Substitutions in a minibinder against pyridoxamine 5'-phosphate oxidase

The target is pyridoxamine 5'-phosphate oxidase from Hyphomicrobiales.

Target sequence: MDDFHTKRMILEFLRKHTLAVIATCHRNGTPEAATVDFSVRDNLEIVFSTFKDTRKFDNLAERPGVAFVIGWNDNITVQYEGEATRVPAADIEQYQEAYLNSVPADREFIERGAVMFKATPRWIRYSDFNKEPPELIKIQF

Starting binder sequence: SKGNVSEEYLEVVREELRRAGFIDSVVEFIVDELEERVPSGSSLEEVLAVAREIAEKFRHLFFKMQ

Backbone model:
């Protein structure tokens, strides 16, 4: 399977989900995990939001390294590693419109000051354990 | 304070929500919703009851924001 078809398959899987586990790094080296609503863009960027008074916000303000797990039912999962930064003010309307199409319930949080982030992927692995042998597909960016 | 609920009552609400584990952003979300819903002159007990209803109504969203 070529790179285009691989990315499309992963994108289709991610688009079936709106909930992820995010992992961020505390300044003392501790990994810290939480749940977030998310959407995914055609270029495999992940968009999510969080309030400014959360550990993940503090961690990302100093250290942009991020990991996600998406999918944990039906023996299929995606592991996603990259870097997350705040969506620039100039891009907010575009990112917000697309995000709220996927996660409309978050409108009230955005209106109350939740901050939008975008994650750029560095590495993705798709794992399907329903197959023998398991199907493991990797993308290095 | 913006009117329907005394600042004294709002601080009791904030303290209860913080003890329940909500972060300040979620506490203020609930307080804002509370102030829109509660009639002027409501008792502290009525104010607390509405605050708990709001927390329950949105609980499945709040866990994704903390």
């Amino acid at each position: 399977m070529d790179d285009f078809h691989t990315k499309r398959m992963i994108l289709e899987f991610l688009r079936k989900h709106t909930l992820a586990v995010i992992a961020t790094c505390h300044r003392n080296g501790t990994p810290e995990a939480a749940t977030v609503d998310f959407s995914v863009r055609d270029n495999l960027e992940i968009v999510f939001s969080t309030f400014k008074d959360t550990r993940k916000f503090d961690n990302l303000a100093e250290r942009p390294g991020v990991a996600f797990v998406i999918g944990w039912n039906d023996n299929i999962t995606v592991q996603y590693e990259g870097e997350a930064t705040r969506v620039p003010a100039a891009d907010i309307e575009q990112y917000q419109e697309a995000y709220l199409n996927s996660v409309p319930a978050d409108r009230e949080f955005i209106e109350r000051g939740a901050v939008m982030f975008k994650a750029t992927p560095r590495w993705i692995r798709y794992s399907d354990f329903n197959k023998e042998p398991p199907e493991l597909i990797k993308i290095q960016f | 304070s913006k009117g329907n609920v005394s600042e004294e009552y709002l601080e009791v609400v904030r303290e209860e929500l913080r003890r329940a584990g909500f972060i300040d952003s979620v506490v203020e979300f609930i307080v804002d919703e509370l102030e829109e819903r509660v009639p002027s002159g409501s008792s502290l007990e009525e104010v607390l009851a509405v605050a708990r209803e709001i927390a329950e109504k949105f609980r499945h969203l709040f866990f994704k924001m903390q």

All structures and binding effects here are computed rather than measured, and may be mistaken.

Trial 1. Adding F29L and K64L to the binder should make binding weaker. In the starting design, F29 in helix 2 packs against target F109 and R112, while K64 in helix 3 lies against target L19 and forms a salt bridge with target D37. The variant has no reliable pose. Leucine cannot keep the salt bridge, but either substitution could be responsible, and the starting design remains the parent.

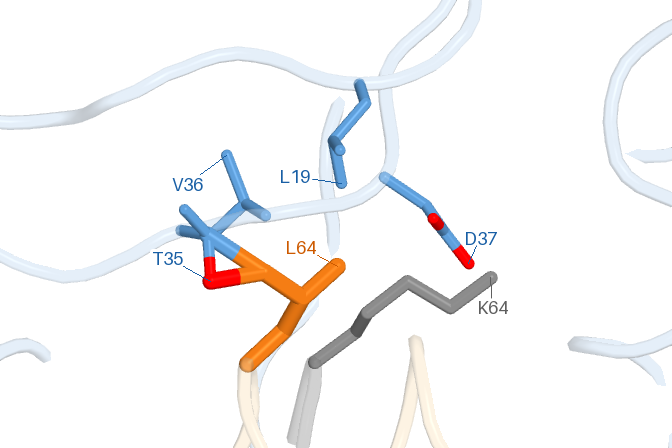
K64L near target L19 and D37, with the old side chain in gray, the new one in orange and target residues in blue. Dashes in these pictures mark polar contacts in a single prediction; the discussion ignores those that don't recur across predictions.

Trial 2. Next to the parent, the D24E, F58Y, L61A, K64S variant is predicted to bind better. E24 keeps a backbone hydrogen bond to target D53 without the close approach of like charges seen with D24. F58 has no steady contact, whereas Y58 packs against target E108 and F109 and hydrogen-bonds to E108. A61 retains target F109 but gives up A105, and S64 rests against target D37 without a salt bridge. Binder M65 gains a backbone hydrogen bond to target T50. The smaller side chains may let helix 3 settle closer, although no substitution is isolated. This variant becomes the parent.

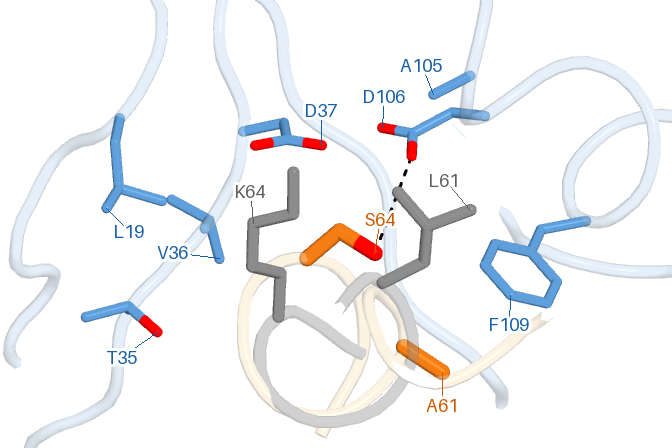
K64S and L61A with target L19, D37, A105 and F109.

Trial 3. If E33I and H60R are made, the binder is expected to bind worse. I33 replaces a repulsion from target E108 with packing on target R112. R60 leaves the histidine's site at target A105 and F109 to pair with target D37. Both exchanges look reasonable, but binder F63 loses its backbone hydrogen bond with target V36, and binder M65 loses contact with target K56 and A114. These losses may outweigh the gains, and the parent is kept.

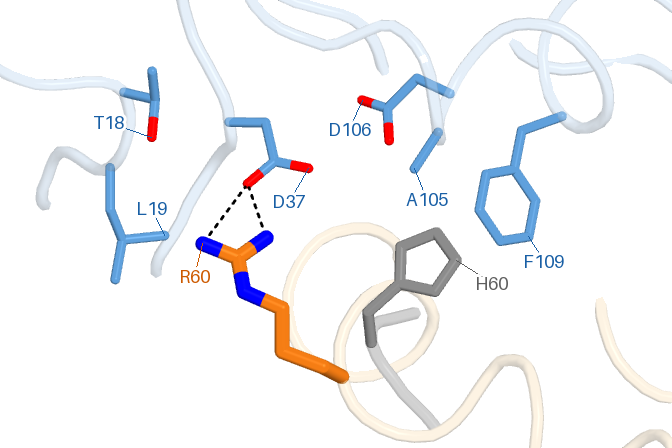
H60R with target D37, A105 and F109.

Trial 4. Adding V26A, E28R, F62Y and F63L should make binding much weaker. In the parent, V26 packs on target F51 and the F63 backbone bonds to target T35 and V36, while E28 and F62 only graze the target. No dependable pose emerges. Shortening V26 plausibly costs hydrophobic contact, but its effect cannot be separated from the rest.

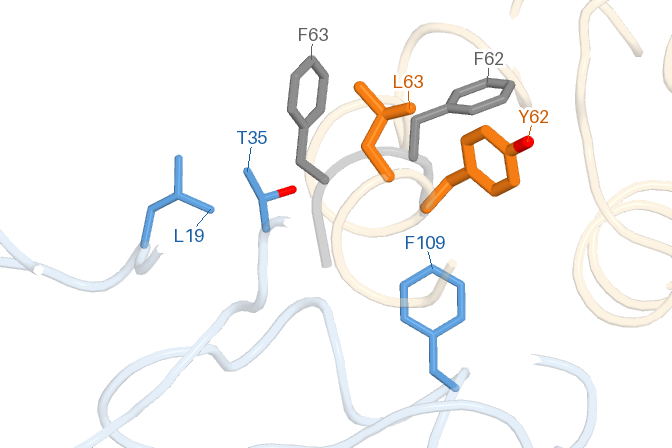
F63L and F62Y with target L19, T35 and F109.

Trial 5. Compared with the parent, the S25Y, E28Q, M65K variant is predicted to bind much worse. S25 packs on target F51 and hydrogen-bonds to target D53, and M65 sits among target residues that include F51, F109 and A114. E28 is peripheral. The variant cannot be placed with confidence. Tyrosine may be too large for the serine's site, and lysine would bring a charge into largely nonpolar surroundings.

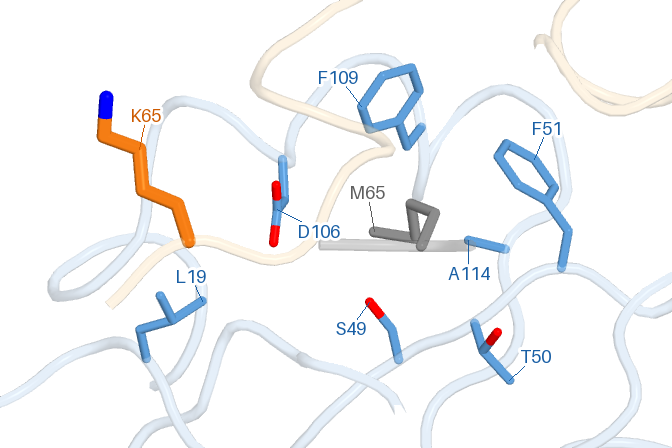
M65K laid onto the parent's pose, with target T50, F51, F109 and A114.

Trial 6. If A61L, F63Y, S64F and Q66D are made, the binder is expected to bind much worse. In the parent, A61 touches target F109 and S64 touches target D37, while the backbones of F63 and Q66 bond to target T35 and K56, respectively. The variant's pose is uncertain. Added bulk at the end of helix 3 may disturb this close fit.

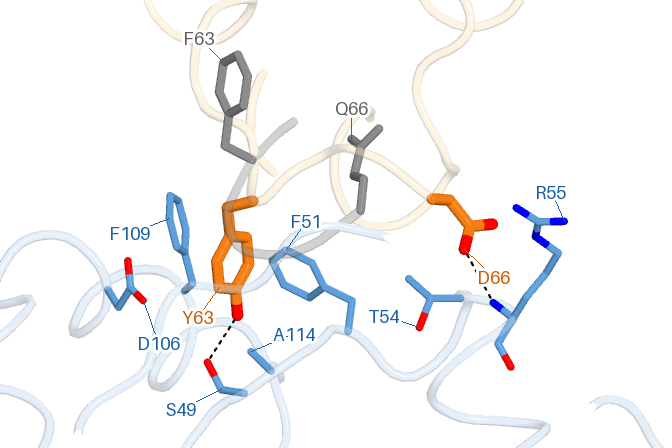
F63Y and Q66D with target F51, T54, R55 and F109.

Trial 7. Adding F29A and E33I should make binding tighter. A29 still packs on target F109 and R112, and I33, one helical turn along, packs on target E108 and R112 where E33 placed like charges together. Binder E36 gains a salt bridge with target R112, and binder S64 a hydrogen bond to target D37, although binder Y58 loses its bond to target E108. Since E33I also appears in trial 3, its value may depend on context, such as the room left by removing the F29 ring. Both substitutions are carried forward.

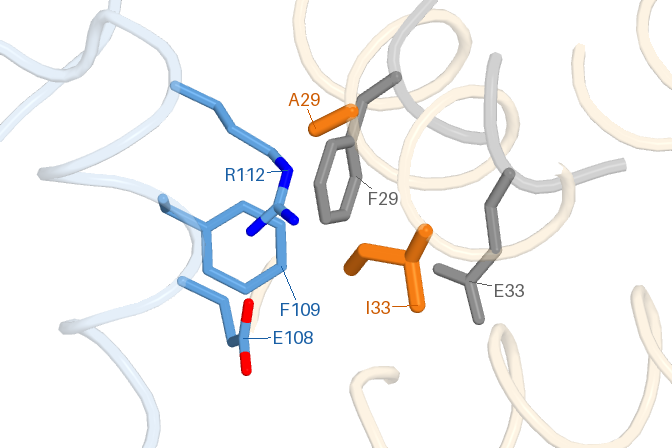
F29A and E33I with target E108, F109 and R112.

Trial 8. Next to the new parent, the E24H, I33H, M65N variant is predicted to bind much worse. E24 makes little contact, but I33 packs on target E108 and R112, and M65 on target F51, D106, F109 and A114. No trustworthy pose results. Asparagine is shorter and more polar than methionine and probably fills this site poorly, while histidine may also weaken the packing at position 33.

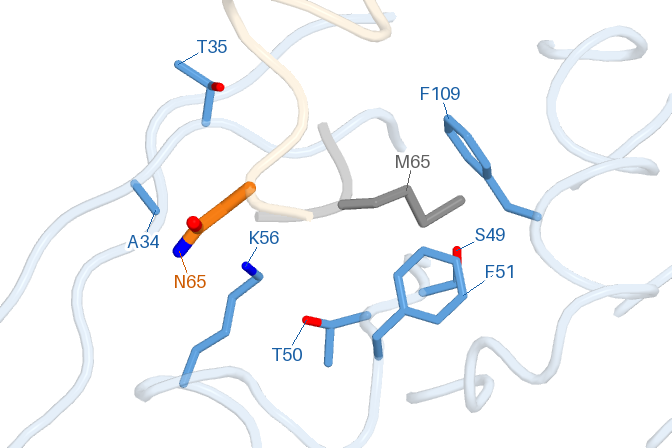
M65N with target T50, F51 and F109.

Trial 9. If V26F, D32E and S64D are made, the binder is expected to bind worse. The pose shifts, and F26 packs on target F109 in place of the valine's partner, F51. E32 preserves the salt bridge with target R112. D64 has no steady contact, whereas S64 packs on target V36 and D37 and hydrogen-bonds to the latter. Repulsion from target D37 and the larger side chain at binder position 26 could each drive the shift.

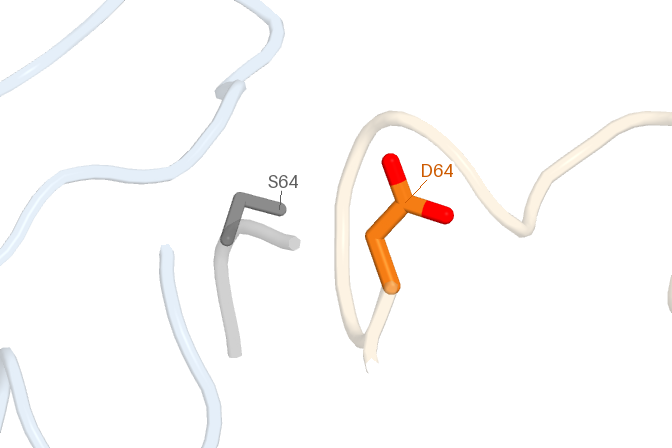
S64D with the parent laid onto the new pose, where no target residue is near enough to be drawn.

Trial 10. Adding F63Y and S64D should make binding much weaker. Y63 packs on target L19 but lacks the backbone hydrogen bond from F63 to target T35. D64 again abandons target D37, this time for a salt bridge with target K56, and binder M65 loses its packing on target D106 and F109. The new ion pair apparently does not make up for the disturbance around the methionine.

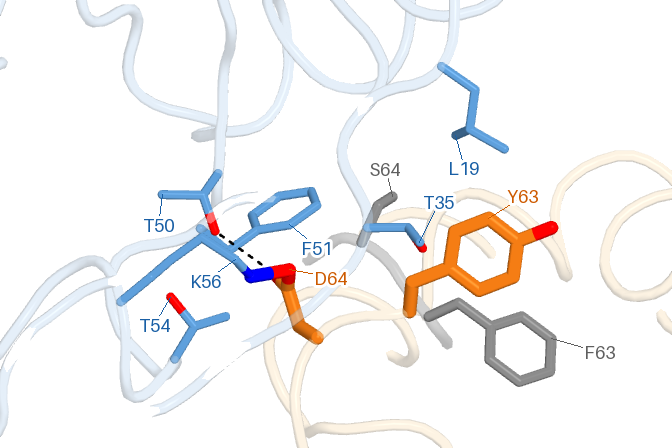
S64D and F63Y with the parent laid onto the new pose, showing target L19, T35 and K56.

Trial 11. Relative to the parent, the V26L, A29K, H60Y variant is predicted to bind much worse. V26 lies against target F51, A29 against target F109 and R112, and H60 packs on target A105 while hydrogen-bonding to target D106. The variant has no credible pose. Every replacement is larger, and K29 would put a positive charge beside target R112, so crowding and repulsion are both possible causes.

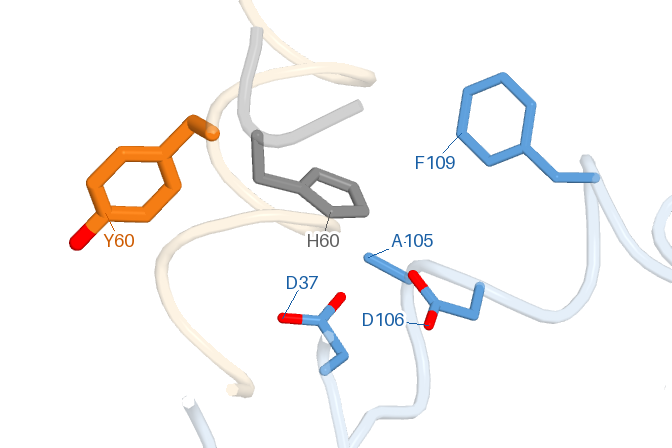
H60Y laid onto the parent's pose, with target A105, D106 and F109.

Trial 12. If I23F, D32R and Y58F are made, the binder is expected to bind much worse. In the parent, loop residue I23 packs on target D53, D32 pairs with target R112, and Y58 packs on target E108 and F109. The variant is not reliably placed. The charge reversal at position 32 would turn attraction into repulsion, though the other substitutions may contribute.

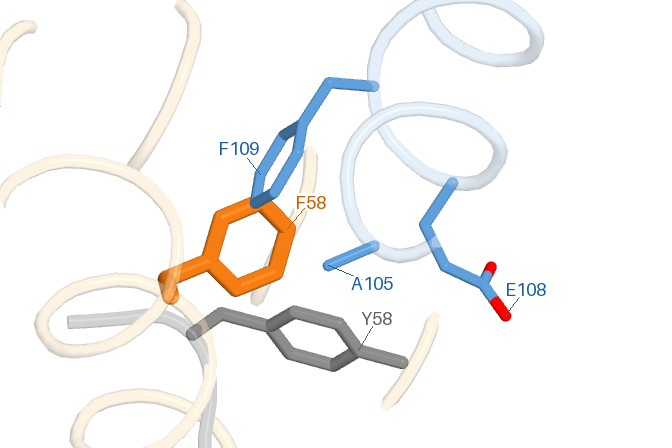
Y58F laid onto the parent's pose, with target A105, E108 and F109.

Trial 13. Adding A29V, I33Q, A61S and M65G should make binding much weaker. In a shifted pose, V29 adds contact with target E108, Q33 keeps E108 but loses target R112, and S61 leaves target F109 to hydrogen-bond with target D37. G65 holds none of the methionine's contacts, and binder E36 loses its salt bridge. Emptying the site between target F51 and F109 probably accounts for some of the decline.

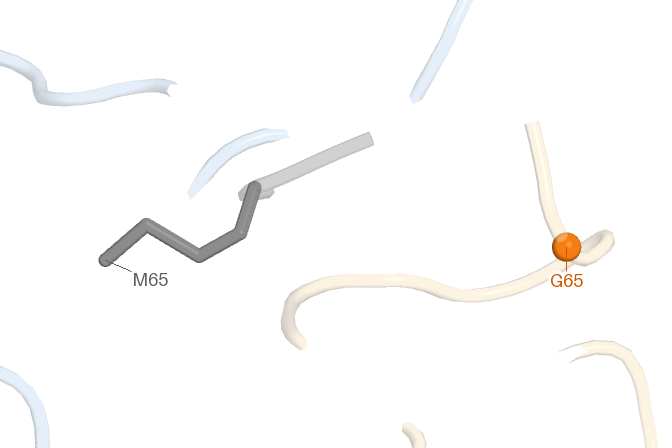
M65G with the parent laid onto the new pose, and no target residue within drawing range.

Trial 14. Next to the parent, the S25I, V26G, Y58F variant is predicted to bind much worse, with no well-supported pose. Isoleucine lacks the hydroxyl that S25 offers target D53. Glycine removes the V26 side chain from target F51 and may destabilize helix 2. Y58F retains the ring that meets target E108 and F109, so its part is harder to judge.

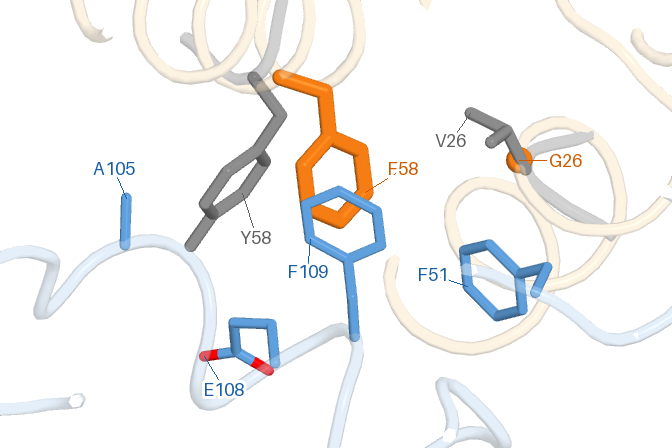
Y58F and V26G laid onto the parent's pose, with target F51, E108 and F109.

Trial 15. If H60R, F62L and F63L are made, the binder is expected to bind better. R60 exchanges target A105 and D106 for hydrogen bonds to target T18, packing on L19 and a salt bridge with D37. L62 packs on target F109, where F62 has no steady contact, while L63 gives up the backbone bond to target T35. Binder I33 also reaches target F109. H60R and F63L appear separately in the unfavorable trials 3 and 4, so the combination seems to matter, and the smaller leucines may help the arginine seat more fully. This variant becomes the parent.

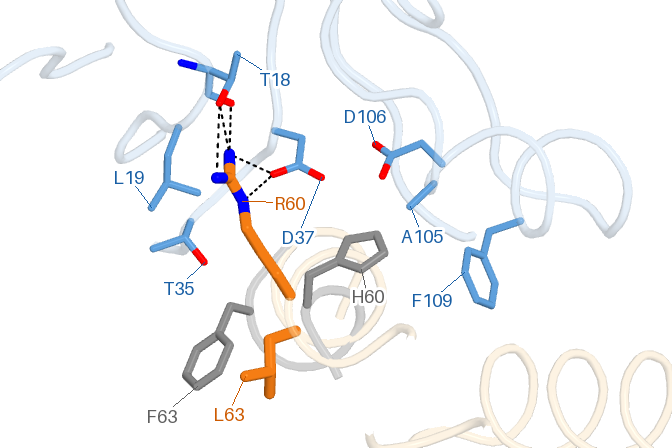
H60R and F63L with target T18, L19, T35 and D37.

Trial 16. Adding N4D, D32G and E35V should make binding about the same. Binder positions 4 and 35 have no steady target contact before or after. G32 loses the salt bridge with target R112 and scarcely reaches it, which suggests that this pair is dispensable here, perhaps because binder E36 also pairs with that arginine in the parent. The substitutions are not retained.

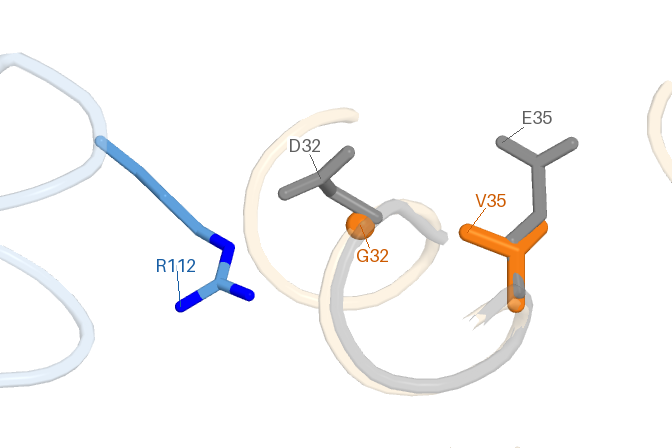
D32G and E35V with target R112.

Trial 17. Compared with the parent, the I23R, A29F, I33Q, S64Y variant is predicted to bind much worse. I23 packs on target D53, A29 and I33 share target F109 and R112, and S64 fits against target V36 and D37, bonding to the D37 backbone. No convincing pose is found. Tyrosine may crowd that strand, and F29, though present in the starting design, may no longer suit the remodeled interface.

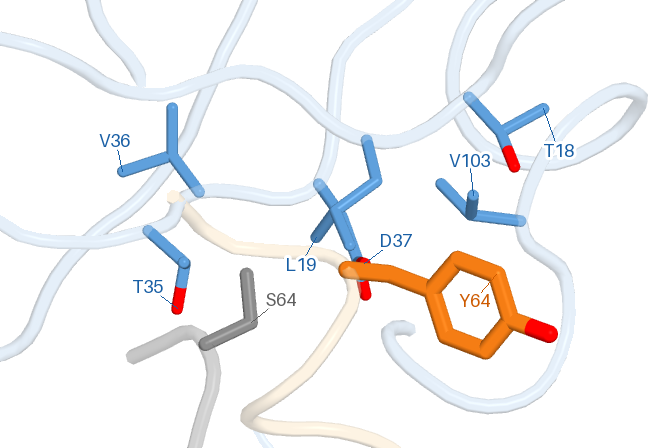
S64Y laid onto the parent's pose, with target L19, V36 and D37.

Trial 18. If D32Q and M65H are made, the binder is expected to bind much worse. The variant's placement is unreliable. Q32 cannot form the salt bridge with target R112, but trial 16 tolerates that loss. The likelier cause is therefore M65H, which puts a rigid polar ring where a flexible nonpolar chain fits between target F51 and F109.

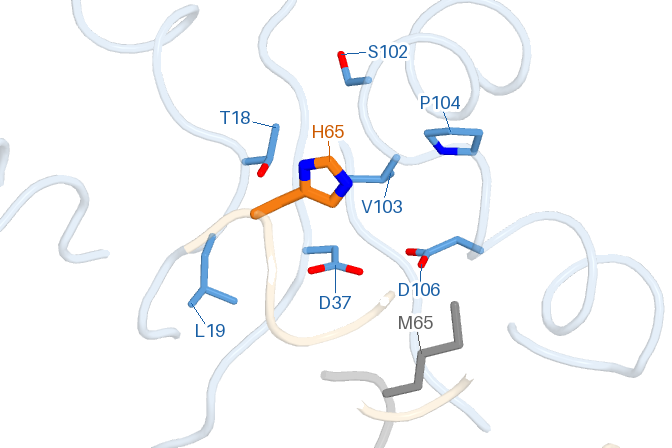
M65H laid onto the parent's pose, with target L19, D37, V103 and D106.

The best design is that of trial 15, which carries D24E, F29A, E33I, F58Y, H60R, L61A, F62L, F63L and K64S. It has a confidently modeled interface and is predicted to bind far better than the starting design.

Final binder sequence: SKGNVSEEYLEVVREELRRAGFIESVVEAIVDILEERVPSGSSLEEVLAVAREIAEKYRRALLSMQ

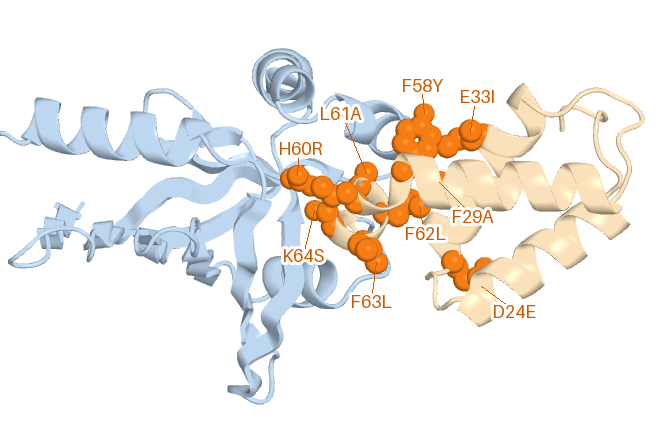
The final complex, with the target in pale blue, the binder in pale orange and side chains that differ from the start as orange spheres.

The predictions favor a binder that packs closely around target F51 and F109, although substitutions made in groups leave individual contributions uncertain. Methionine at binder position 65 contacts both rings, and every variant with lysine, asparagine, glycine or histidine there fares much worse. Target F109 is best served by small residues at binder positions 29 and 61, aliphatic ones at 33 and 62, and tyrosine at 58. At target F51 and D53, the models prefer a small hydrogen-bonding serine at binder position 25 and valine at 26, with both larger and smaller replacements for the valine appearing only in poorer variants.

Polar contacts complete the favored interface. Binder R60, accompanied by L62 and L63, engages target T18, L19 and D37, and the compact S64 bonds to the target D37 backbone. Acidic binder residues at 32 and 36 complement target R112, though the first appears expendable. The predictions argue against bulky or acidic residues at binder position 64, positive charge facing target R112, close like-charge pairs with target D53 or E108, and any new polar contact that comes at the expense of the packing around binder M65.